Designing an antibody against a KTSC domain protein

The target is a KTSC domain-containing protein from Eikenella, possibly one domain of a longer chain. Its binding site spans helices, strands and loops, mixing aromatic rings and prolines with acidic side chains.

Target sequence: MHHQFVSSSNLLSVGYEYPVLEVRFKHGGCYQYHGVPEGVYHELLNAPSKGRYLHYQIKPFYPCYKVF

Starting antibody Fv: VH: QVQLVQSGAEVKKPGASVKVSCKASGYTFTGDEMHWVRQAPGQGLEWMGRIYPRLGGTKYAPRLQDRVTMTRDTSTSTVYMELSSLRSEDTAVYYCARLRWAFAEDYWGQGTTVTVSS VL: DVVMTQSPLSLPVTLGQPASISCKSSQSLQIAPNYNMLHWFQQRPGQSPRRLIYKASNRDSGVPDRFSGSGSGTDFTLKISRVEAEDVGVYYCMQYTTELLTFGQGTRLEIK

Structure prediction before any mutation:
Amino acid sequence: MHHQFVSSSNLLSVGYEYPVLEVRFKHGGCYQYHGVPEGVYHELLNAPSKGRYLHYQIKPFYPCYKVF
Amino acid sequence: QVQLVQSGAEVKKPGASVKVSCKASGYTFTGDEMHWVRQAPGQGLEWMGRIYPRLGGTKYAPRLQDRVTMTRDTSTSTVYMELSSLRSEDTAVYYCARLRWAFAEDYWGQGTTVTVSS
Amino acid sequence: DVVMTQSPLSLPVTLGQPASISCKSSQSLQIAPNYNMLHWFQQRPGQSPRRLIYKASNRDSGVPDRFSGSGSGTDFTLKISRVEAEDVGVYYCMQYTTELLTFGQGTRLEIK
């Protein structure tokens, strides 16, 4: 899955292949969120705080799997 | 308080084009996808495609991709669906819809009847 | 394309009796334990559709508890424990495991 680096205090990079959103954290670890619409991925990319968007708009609604 | 208000009914001849509008209010227009679904008389629902208004990106059903175009105008919070080379089989009610994958209610426009007759 | 097959296509039910609608997909809709990418919609006569059930088994807000969804993988069921007059309409399942969404054919529920 291709990633792009993002401007964020907590996130290092984000990748997306429908319906899977993959997030790599600066503290380490890589997580996949499943069932994520493409629009939600784009909103994460455009969010003023990507960490807060992930916490409030993604984590509660989509199952998460640790990749590493 | 979310509302999706569509343009009025259309009568067209075969070979013409139709452009249906869907004006959104009560939410951040650029923050969610807009889908189009049609329903021929006495038939089921057929997904046509969707547009993501912030970037204008589209995905279309393969059966329709040669004839359908979806666009948006962010200044008026309006999406458009244009179907060209109309056939009698395109006679249907056309809905715009915010389809939600997780929580919260989905929202549908009131539908726009398009009649294609010779 | 993922094909969604509903049965029955016509469902006459006596008022107050239970109803059950089946939806089968041509491929698994399960992407995780307890996460199936399937919704159920209701369309009352003369109205736009509305979602009743999301992720196979979760009722939307304002949907009566007589509606329930179950199933996983390729086989899904919508149940109405006690049919009311307001339940007349057509019910559709829809999959969203791919970017190309598809609906079932619909099940027309009528009071006999």

Antibody residues carry H: for the heavy chain or L: for the light chain, and residues without a prefix belong to the target. Numbering is sequential along each chain and follows no antibody scheme. All structures and changes in binding described here are computer predictions, with no laboratory measurement behind them. Each round modifies the parent sequence, meaning the best design so far.

Problem 1. What happens when H:Trp101→Ser in CDR-H3 is combined with L:Tyr35→Leu in CDR-L1?

Solution. The pair is expected to hurt, and the parent sequence stays. Originally H:Trp101 rests against Pro37 and L:Tyr35 against Pro63, whereas the variant cannot be placed reliably on the target. Aromatic rings stack well on proline, so losing them is a plausible cause, though this round cannot divide the blame.

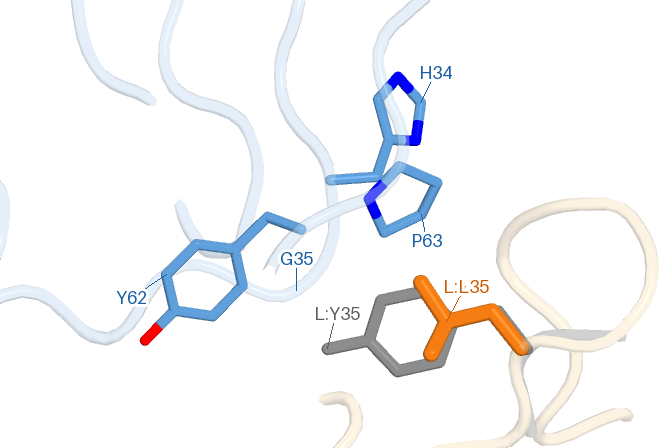
L:Tyr35→Leu on the earlier design's pose near His34, Gly35, Tyr62 and Pro63, with the old side chain gray, the new one orange and target residues blue. The close-ups each come from a single predicted structure, whose polar contacts are dashed; the text goes by what most predictions agree on, which may be fewer bonds.

Problem 2. How does L:Tyr35→Asn fare alone?

Solution. The modelled interaction gets weaker, so tyrosine stays. With a small polar amide replacing the ring that meets Pro63, no dependable binding geometry emerges. This suggests that the proline is better served by a broad aromatic face.

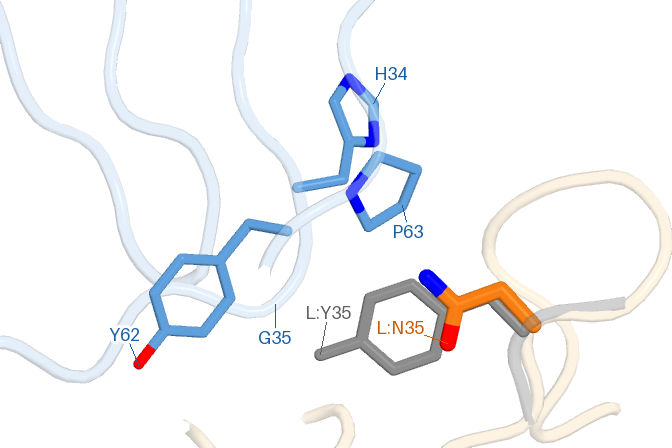
L:Tyr35→Asn, overlaid on the earlier pose beside His34, Gly35, Tyr62 and Pro63.

Problem 3. What does a larger side chain, L:Tyr96→Trp, do in CDR-L3?

Solution. It is expected to hurt and is dropped. L:Tyr96 hydrogen-bonds to Tyr18 through a backbone contact, while the tryptophan variant's placement is uncertain. The extra bulk may be hard to accommodate.

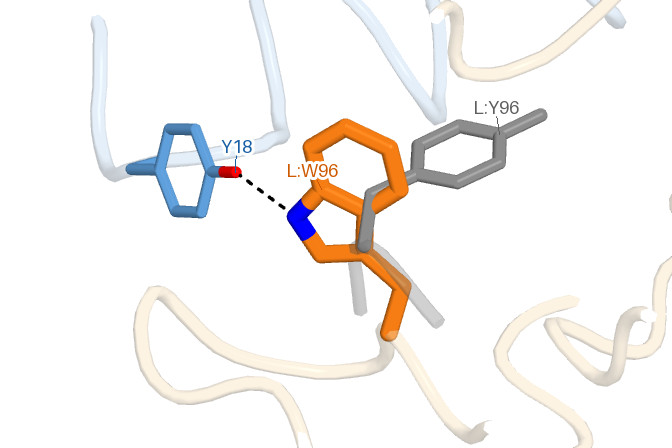
L:Tyr96→Trp beside target Tyr18.

Problem 4. What does a smaller side chain, L:Tyr96→Ser, do there?

Solution. The modelled interaction gets stronger, and serine enters the parent sequence. The backbone hydrogen bond with Tyr18 survives, and another appears between L:Ile31 and His34. Taken with the tryptophan result, this suggests that a small residue lets the light-chain loops settle against the target.

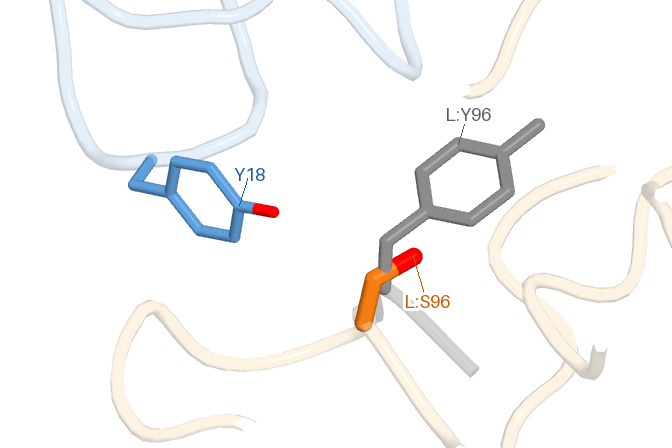
L:Tyr96→Ser beside target Tyr18.

Problem 5. Does L:Ala32→Val in CDR-L1 change the prediction?

Solution. The modelled interaction is about the same, so alanine is retained. Alanine touches Tyr65, and valine also reaches His34 and Pro63. However, the L:Ile31 bond to His34 disappears, as does the packing of L:Pro33 against Tyr65 and of H:Arg54 against Glu43. The gains and losses appear to cancel.

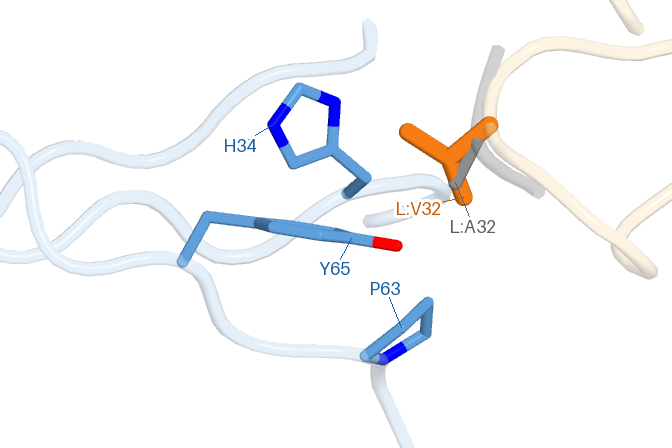
L:Ala32→Val with His34, Pro63 and Tyr65.

Problem 6. What follows from H:Phe103→Met in CDR-H3?

Solution. This replacement is expected to hurt and is not kept. Phenylalanine lies against Phe61, but methionine finds no lasting contact. A new hydrogen bond from H:Trp101 to Tyr18 apparently does not compensate. Being hydrophobic seems insufficient here if the side chain misses Phe61.

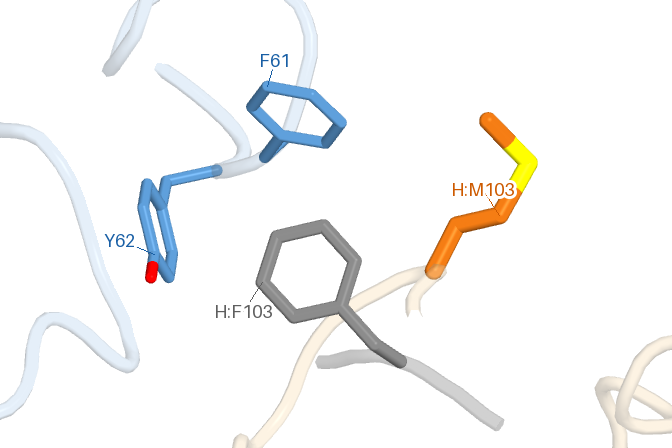
H:Phe103→Met near Phe61 and Tyr62.

Problem 7. How does exchanging one positive residue for another, H:Arg54→Lys in CDR-H2, turn out?

Solution. Predicted binding is essentially unchanged, and arginine remains. Both residues lie against Glu43 and form a salt bridge with it, so the charge probably matters more than the group carrying it. Elsewhere, H:Glu33 meets Pro37, H:Leu55 meets Glu43 and L:Tyr35 bonds to the His34 backbone, while some light-chain packing at Gly35 and Tyr65 is lost.

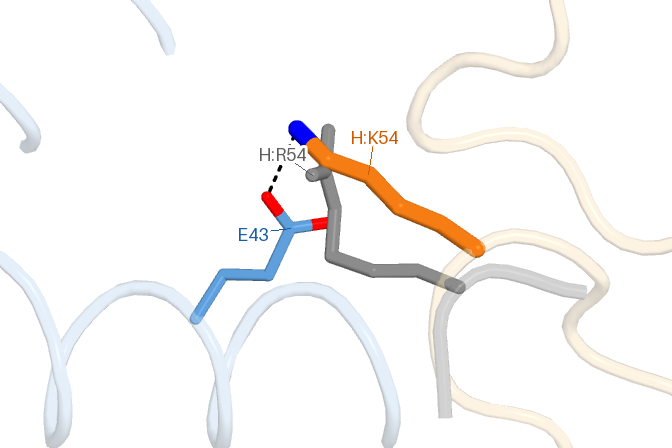
H:Arg54→Lys beside Glu43, with the old binder overlaid on the new pose.

Problem 8. What is the effect of adding a hydroxyl with H:Phe103→Tyr?

Solution. The modelled interaction weakens, leaving the parent sequence in place. Tyrosine keeps the ring that meets Phe61, yet the variant has no trustworthy placement. The hydroxyl might fit poorly at the end of a rigid ring, but there are no contacts to confirm this.

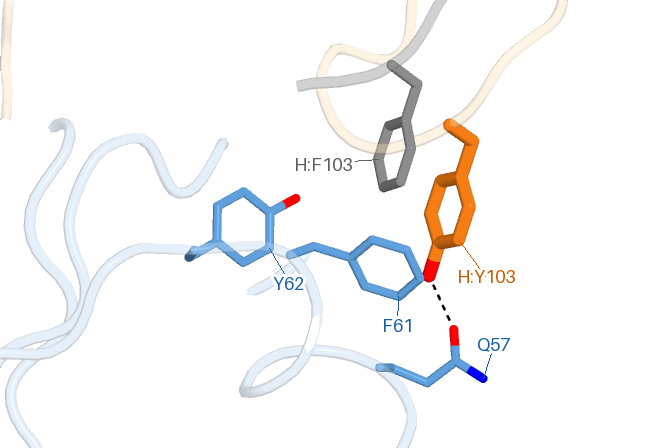
H:Phe103→Tyr with Gln57, Phe61 and Tyr62.

Problem 9. How do H:Glu33→Ser in CDR-H1 and H:Phe103→Ile perform together?

Solution. They are expected to hurt greatly, and both are discarded. In the parent sequence H:Glu33 only grazes Pro37, Glu38 and Gly39, while H:Phe103 sits against Phe61. The new complex is too uncertain to interpret. Branched isoleucine may reach Phe61 poorly, but the serine could also be responsible.

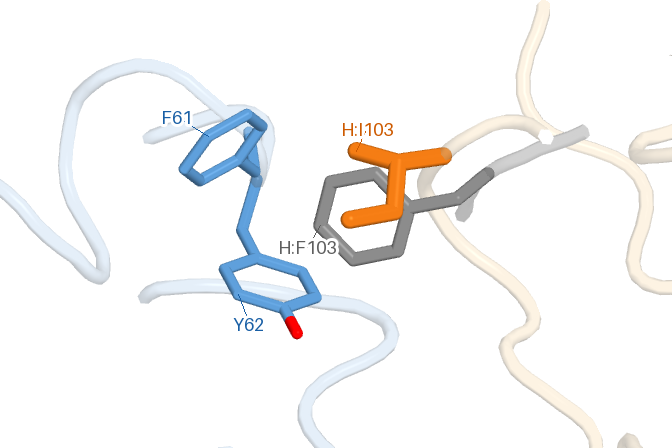
H:Phe103→Ile near Phe61 and Tyr62.

Problem 10. What comes of H:Tyr52→His in CDR-H2?

Solution. The modelled interaction gets weaker, so tyrosine is kept. It covers Gly39, His42 and Glu43 on a target helix and hydrogen-bonds to Glu43. Histidine still touches Gly39 and Glu43, but loses His42 and bonds to the Gly39 backbone instead. H:Glu33 also comes close to the like-charged Glu38. Shorter reach and added repulsion may both contribute.

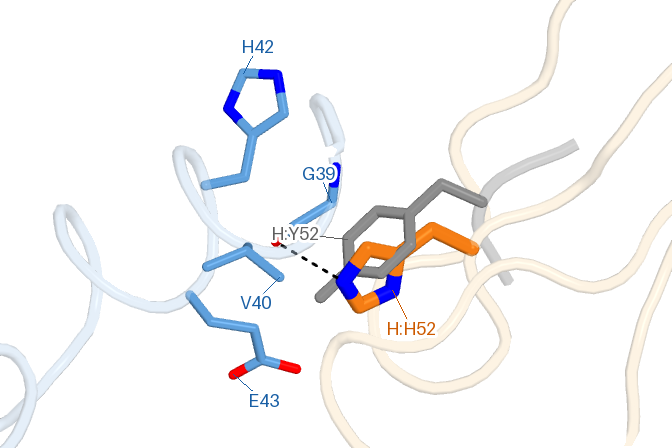
H:Tyr52→His with Gly39, Val40, His42 and Glu43.

Problem 11. How does the design respond to H:Arg50→Asn, also in CDR-H2?

Solution. The modelled interaction becomes much weaker, and the replacement is rejected. Arginine forms a salt bridge with Glu38, and the asparagine variant finds no convincing arrangement on the target. A short, neutral side chain cannot reproduce that charge pair, which is probably an anchor.

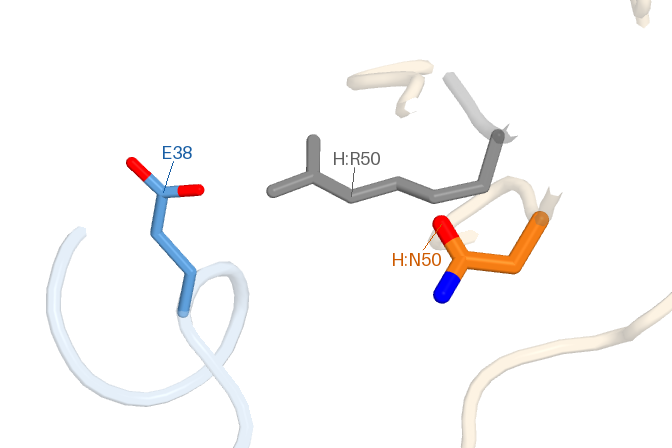
H:Arg50→Asn beside Glu38.

Problem 12. What about an aliphatic residue, H:Tyr52→Leu?

Solution. Leucine is expected to hurt and is set aside. It cannot supply tyrosine's hydrogen bond to Glu43, and the binding geometry becomes uncertain. Together with histidine, it suggests that this helix favors both a broad ring and a far-reaching hydroxyl.

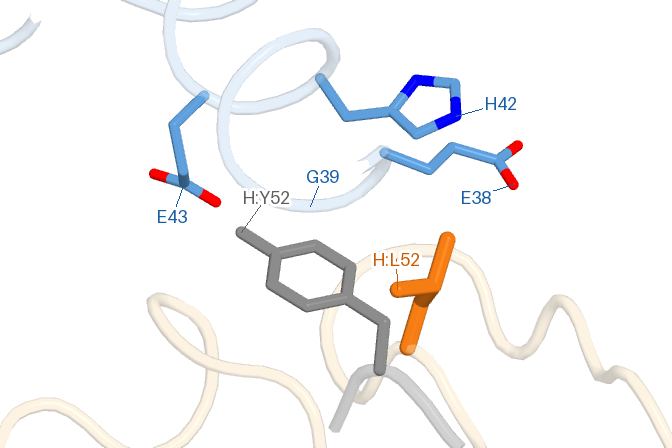
H:Tyr52→Leu with Glu38, Gly39, His42 and Glu43.

Problem 13. What results from H:Gly31→Arg in CDR-H1?

Solution. It is expected to help greatly and joins the parent sequence. Glycine scarcely reaches Glu43, whereas arginine extends along Val40 and Gln57. The antibody shifts, and H:Glu33 now rests against Tyr18 and Pro37 and hydrogen-bonds to Tyr18. Packing is lost between H:Arg54 and Glu43, H:Leu55 and His42, and H:Ala102 and Tyr62. A long, positive side chain plausibly fills unused space near the acidic helix, though the repositioning may supply part of the benefit.

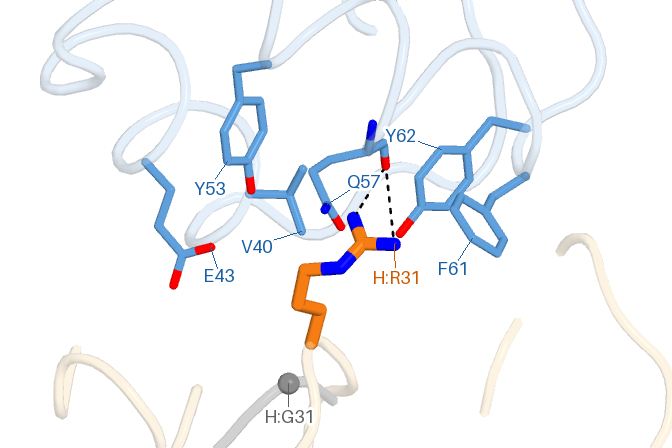
H:Gly31→Arg near Val40, Glu43, Tyr53 and Gln57, with the old binder overlaid on the new pose.

Problem 14. What happens with H:Arg31→Tyr plus L:Glu99→Phe in CDR-L3?

Solution. The modelled interaction gets far weaker, and neither is adopted. H:Tyr31 preserves the contacts with Val40 and Gln57, touches Glu43 and hydrogen-bonds to Gln57, but carries no positive charge. L:Phe99 only brushes Tyr18, where glutamate sits snugly, and H:Glu33 also loses its packing there. Either the missing charge or the disturbance at Tyr18 could explain the result.

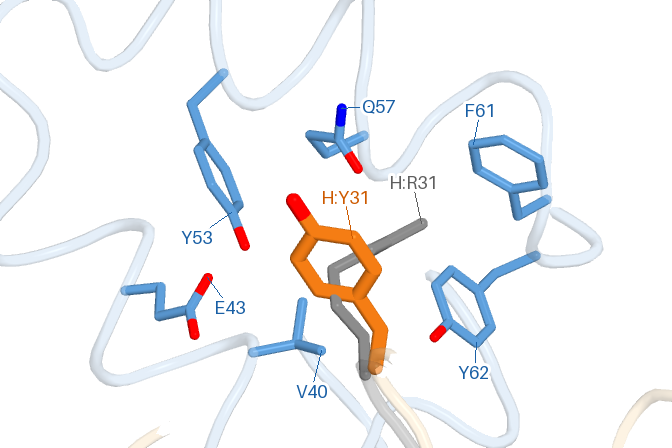
H:Arg31→Tyr near Val40, Glu43, Tyr53 and Gln57.

Problem 15. How does H:Arg31→Met do by itself?

Solution. It is expected to hurt badly, so arginine stays. Methionine could in principle lie along Val40 and Gln57 as arginine does, but no reliable complex is predicted. Arginine's charged, hydrogen-bonding tip therefore seems to matter beyond its flexible stem.

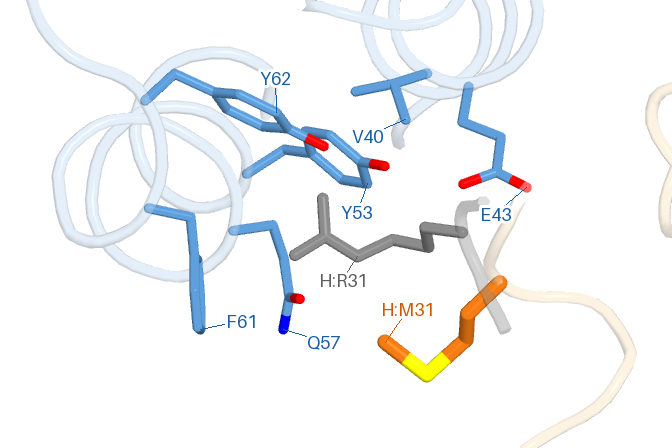
H:Arg31→Met, overlaid on the earlier pose near Val40, Glu43, Tyr53 and Gln57.

Problem 16. What is the result of pairing H:Phe103→Lys with L:Pro33→Glu in CDR-L1?

Solution. The modelled interaction strengthens, and both replacements are carried forward. Phenylalanine touches Phe61 and Tyr62 at this stage, and lysine retains Phe61, presumably through its hydrocarbon stem. L:Glu33 gives up proline's contact with Tyr65 without finding a steady partner, and H:Arg31 leaves Val40. These losses do not explain the improvement, and neither replacement can be credited alone.

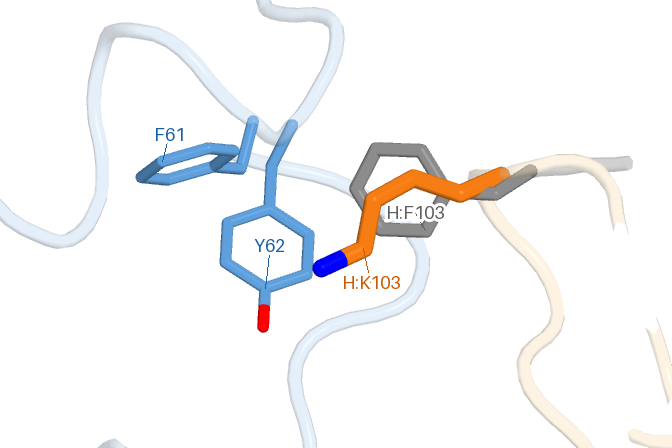
H:Phe103→Lys near Phe61 and Tyr62.

Problem 17. How do L:Thr97→Ile and L:Glu99→Tyr fare together in CDR-L3?

Solution. They are expected to hurt greatly, and the parent sequence stands. Both threonine and isoleucine only skim Tyr18 and Pro19. L:Tyr99 keeps the contact with Tyr18 and removes a negative charge near Glu38, while L:Ile31 gains Pro19. However, H:Glu33 loses its hydrogen bond and packing with Tyr18, and H:Tyr52 loses Pro37. These heavy-chain losses may outweigh the relief of repulsion, though either replacement could cause them.

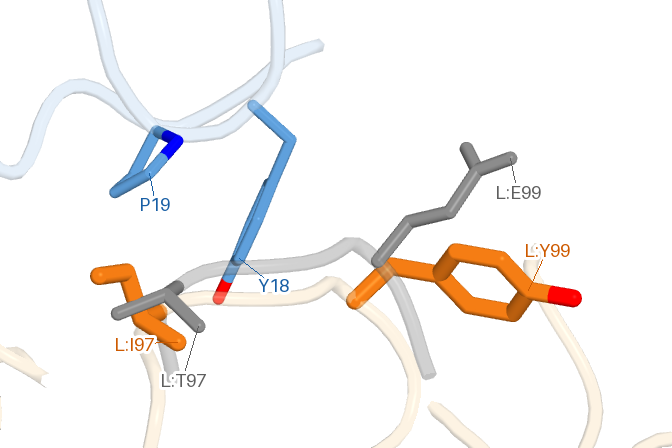
L:Thr97→Ile and L:Glu99→Tyr with Tyr18 and Pro19.

The best design comes from round 16 and is predicted to bind far better than the start. It carries H:Gly31→Arg, H:Phe103→Lys, L:Pro33→Glu and L:Tyr96→Ser.

Final sequence: VH: QVQLVQSGAEVKKPGASVKVSCKASGYTFTRDEMHWVRQAPGQGLEWMGRIYPRLGGTKYAPRLQDRVTMTRDTSTSTVYMELSSLRSEDTAVYYCARLRWAKAEDYWGQGTTVTVSS VL: DVVMTQSPLSLPVTLGQPASISCKSSQSLQIAENYNMLHWFQQRPGQSPRRLIYKASNRDSGVPDRFSGSGSGTDFTLKISRVEAEDVGVYYCMQSTTELLTFGQGTRLEIK

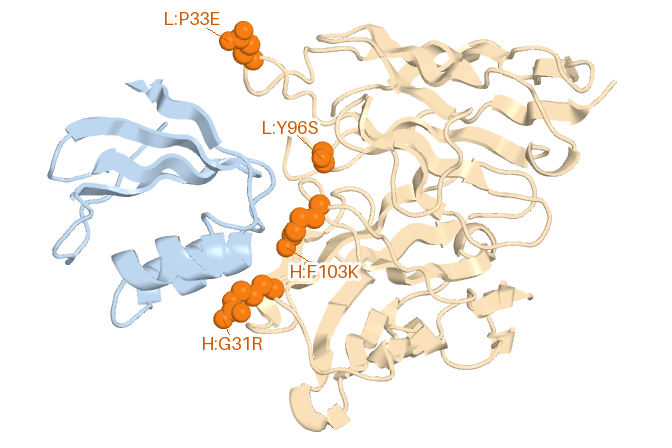
The whole final complex, with the target pale blue, the binder pale orange and side chains that differ from the start shown as orange spheres.

Against this target, the predictions favor long, positive side chains facing the acidic helix. H:Arg50 pairs with Glu38, and either H:Arg54 or H:Lys54 pairs with Glu43. In the final model, H:Arg31 also forms a salt bridge with Glu43 and hydrogen bonds with Tyr53 and Gln57. Aromatic side chains are preferred at H:Tyr52, against the helix, and at L:Tyr35, against Pro63, while a small one is preferred at L:Ser96. Position H:103 appears to need a side chain that reaches Phe61, as phenylalanine does and as lysine does in the design that also carries L:Glu33.

The predictions also favor preserving the group around Tyr18, which includes H:Glu33, H:Trp101 and L:Glu99, although replacements at those positions are tested only in pairs. They argue against neutral substitutes for H:Arg31 or H:Arg50, smaller substitutes for the two tyrosines, extra bulk at L:96 and, more tentatively, aromatic rings at L:99.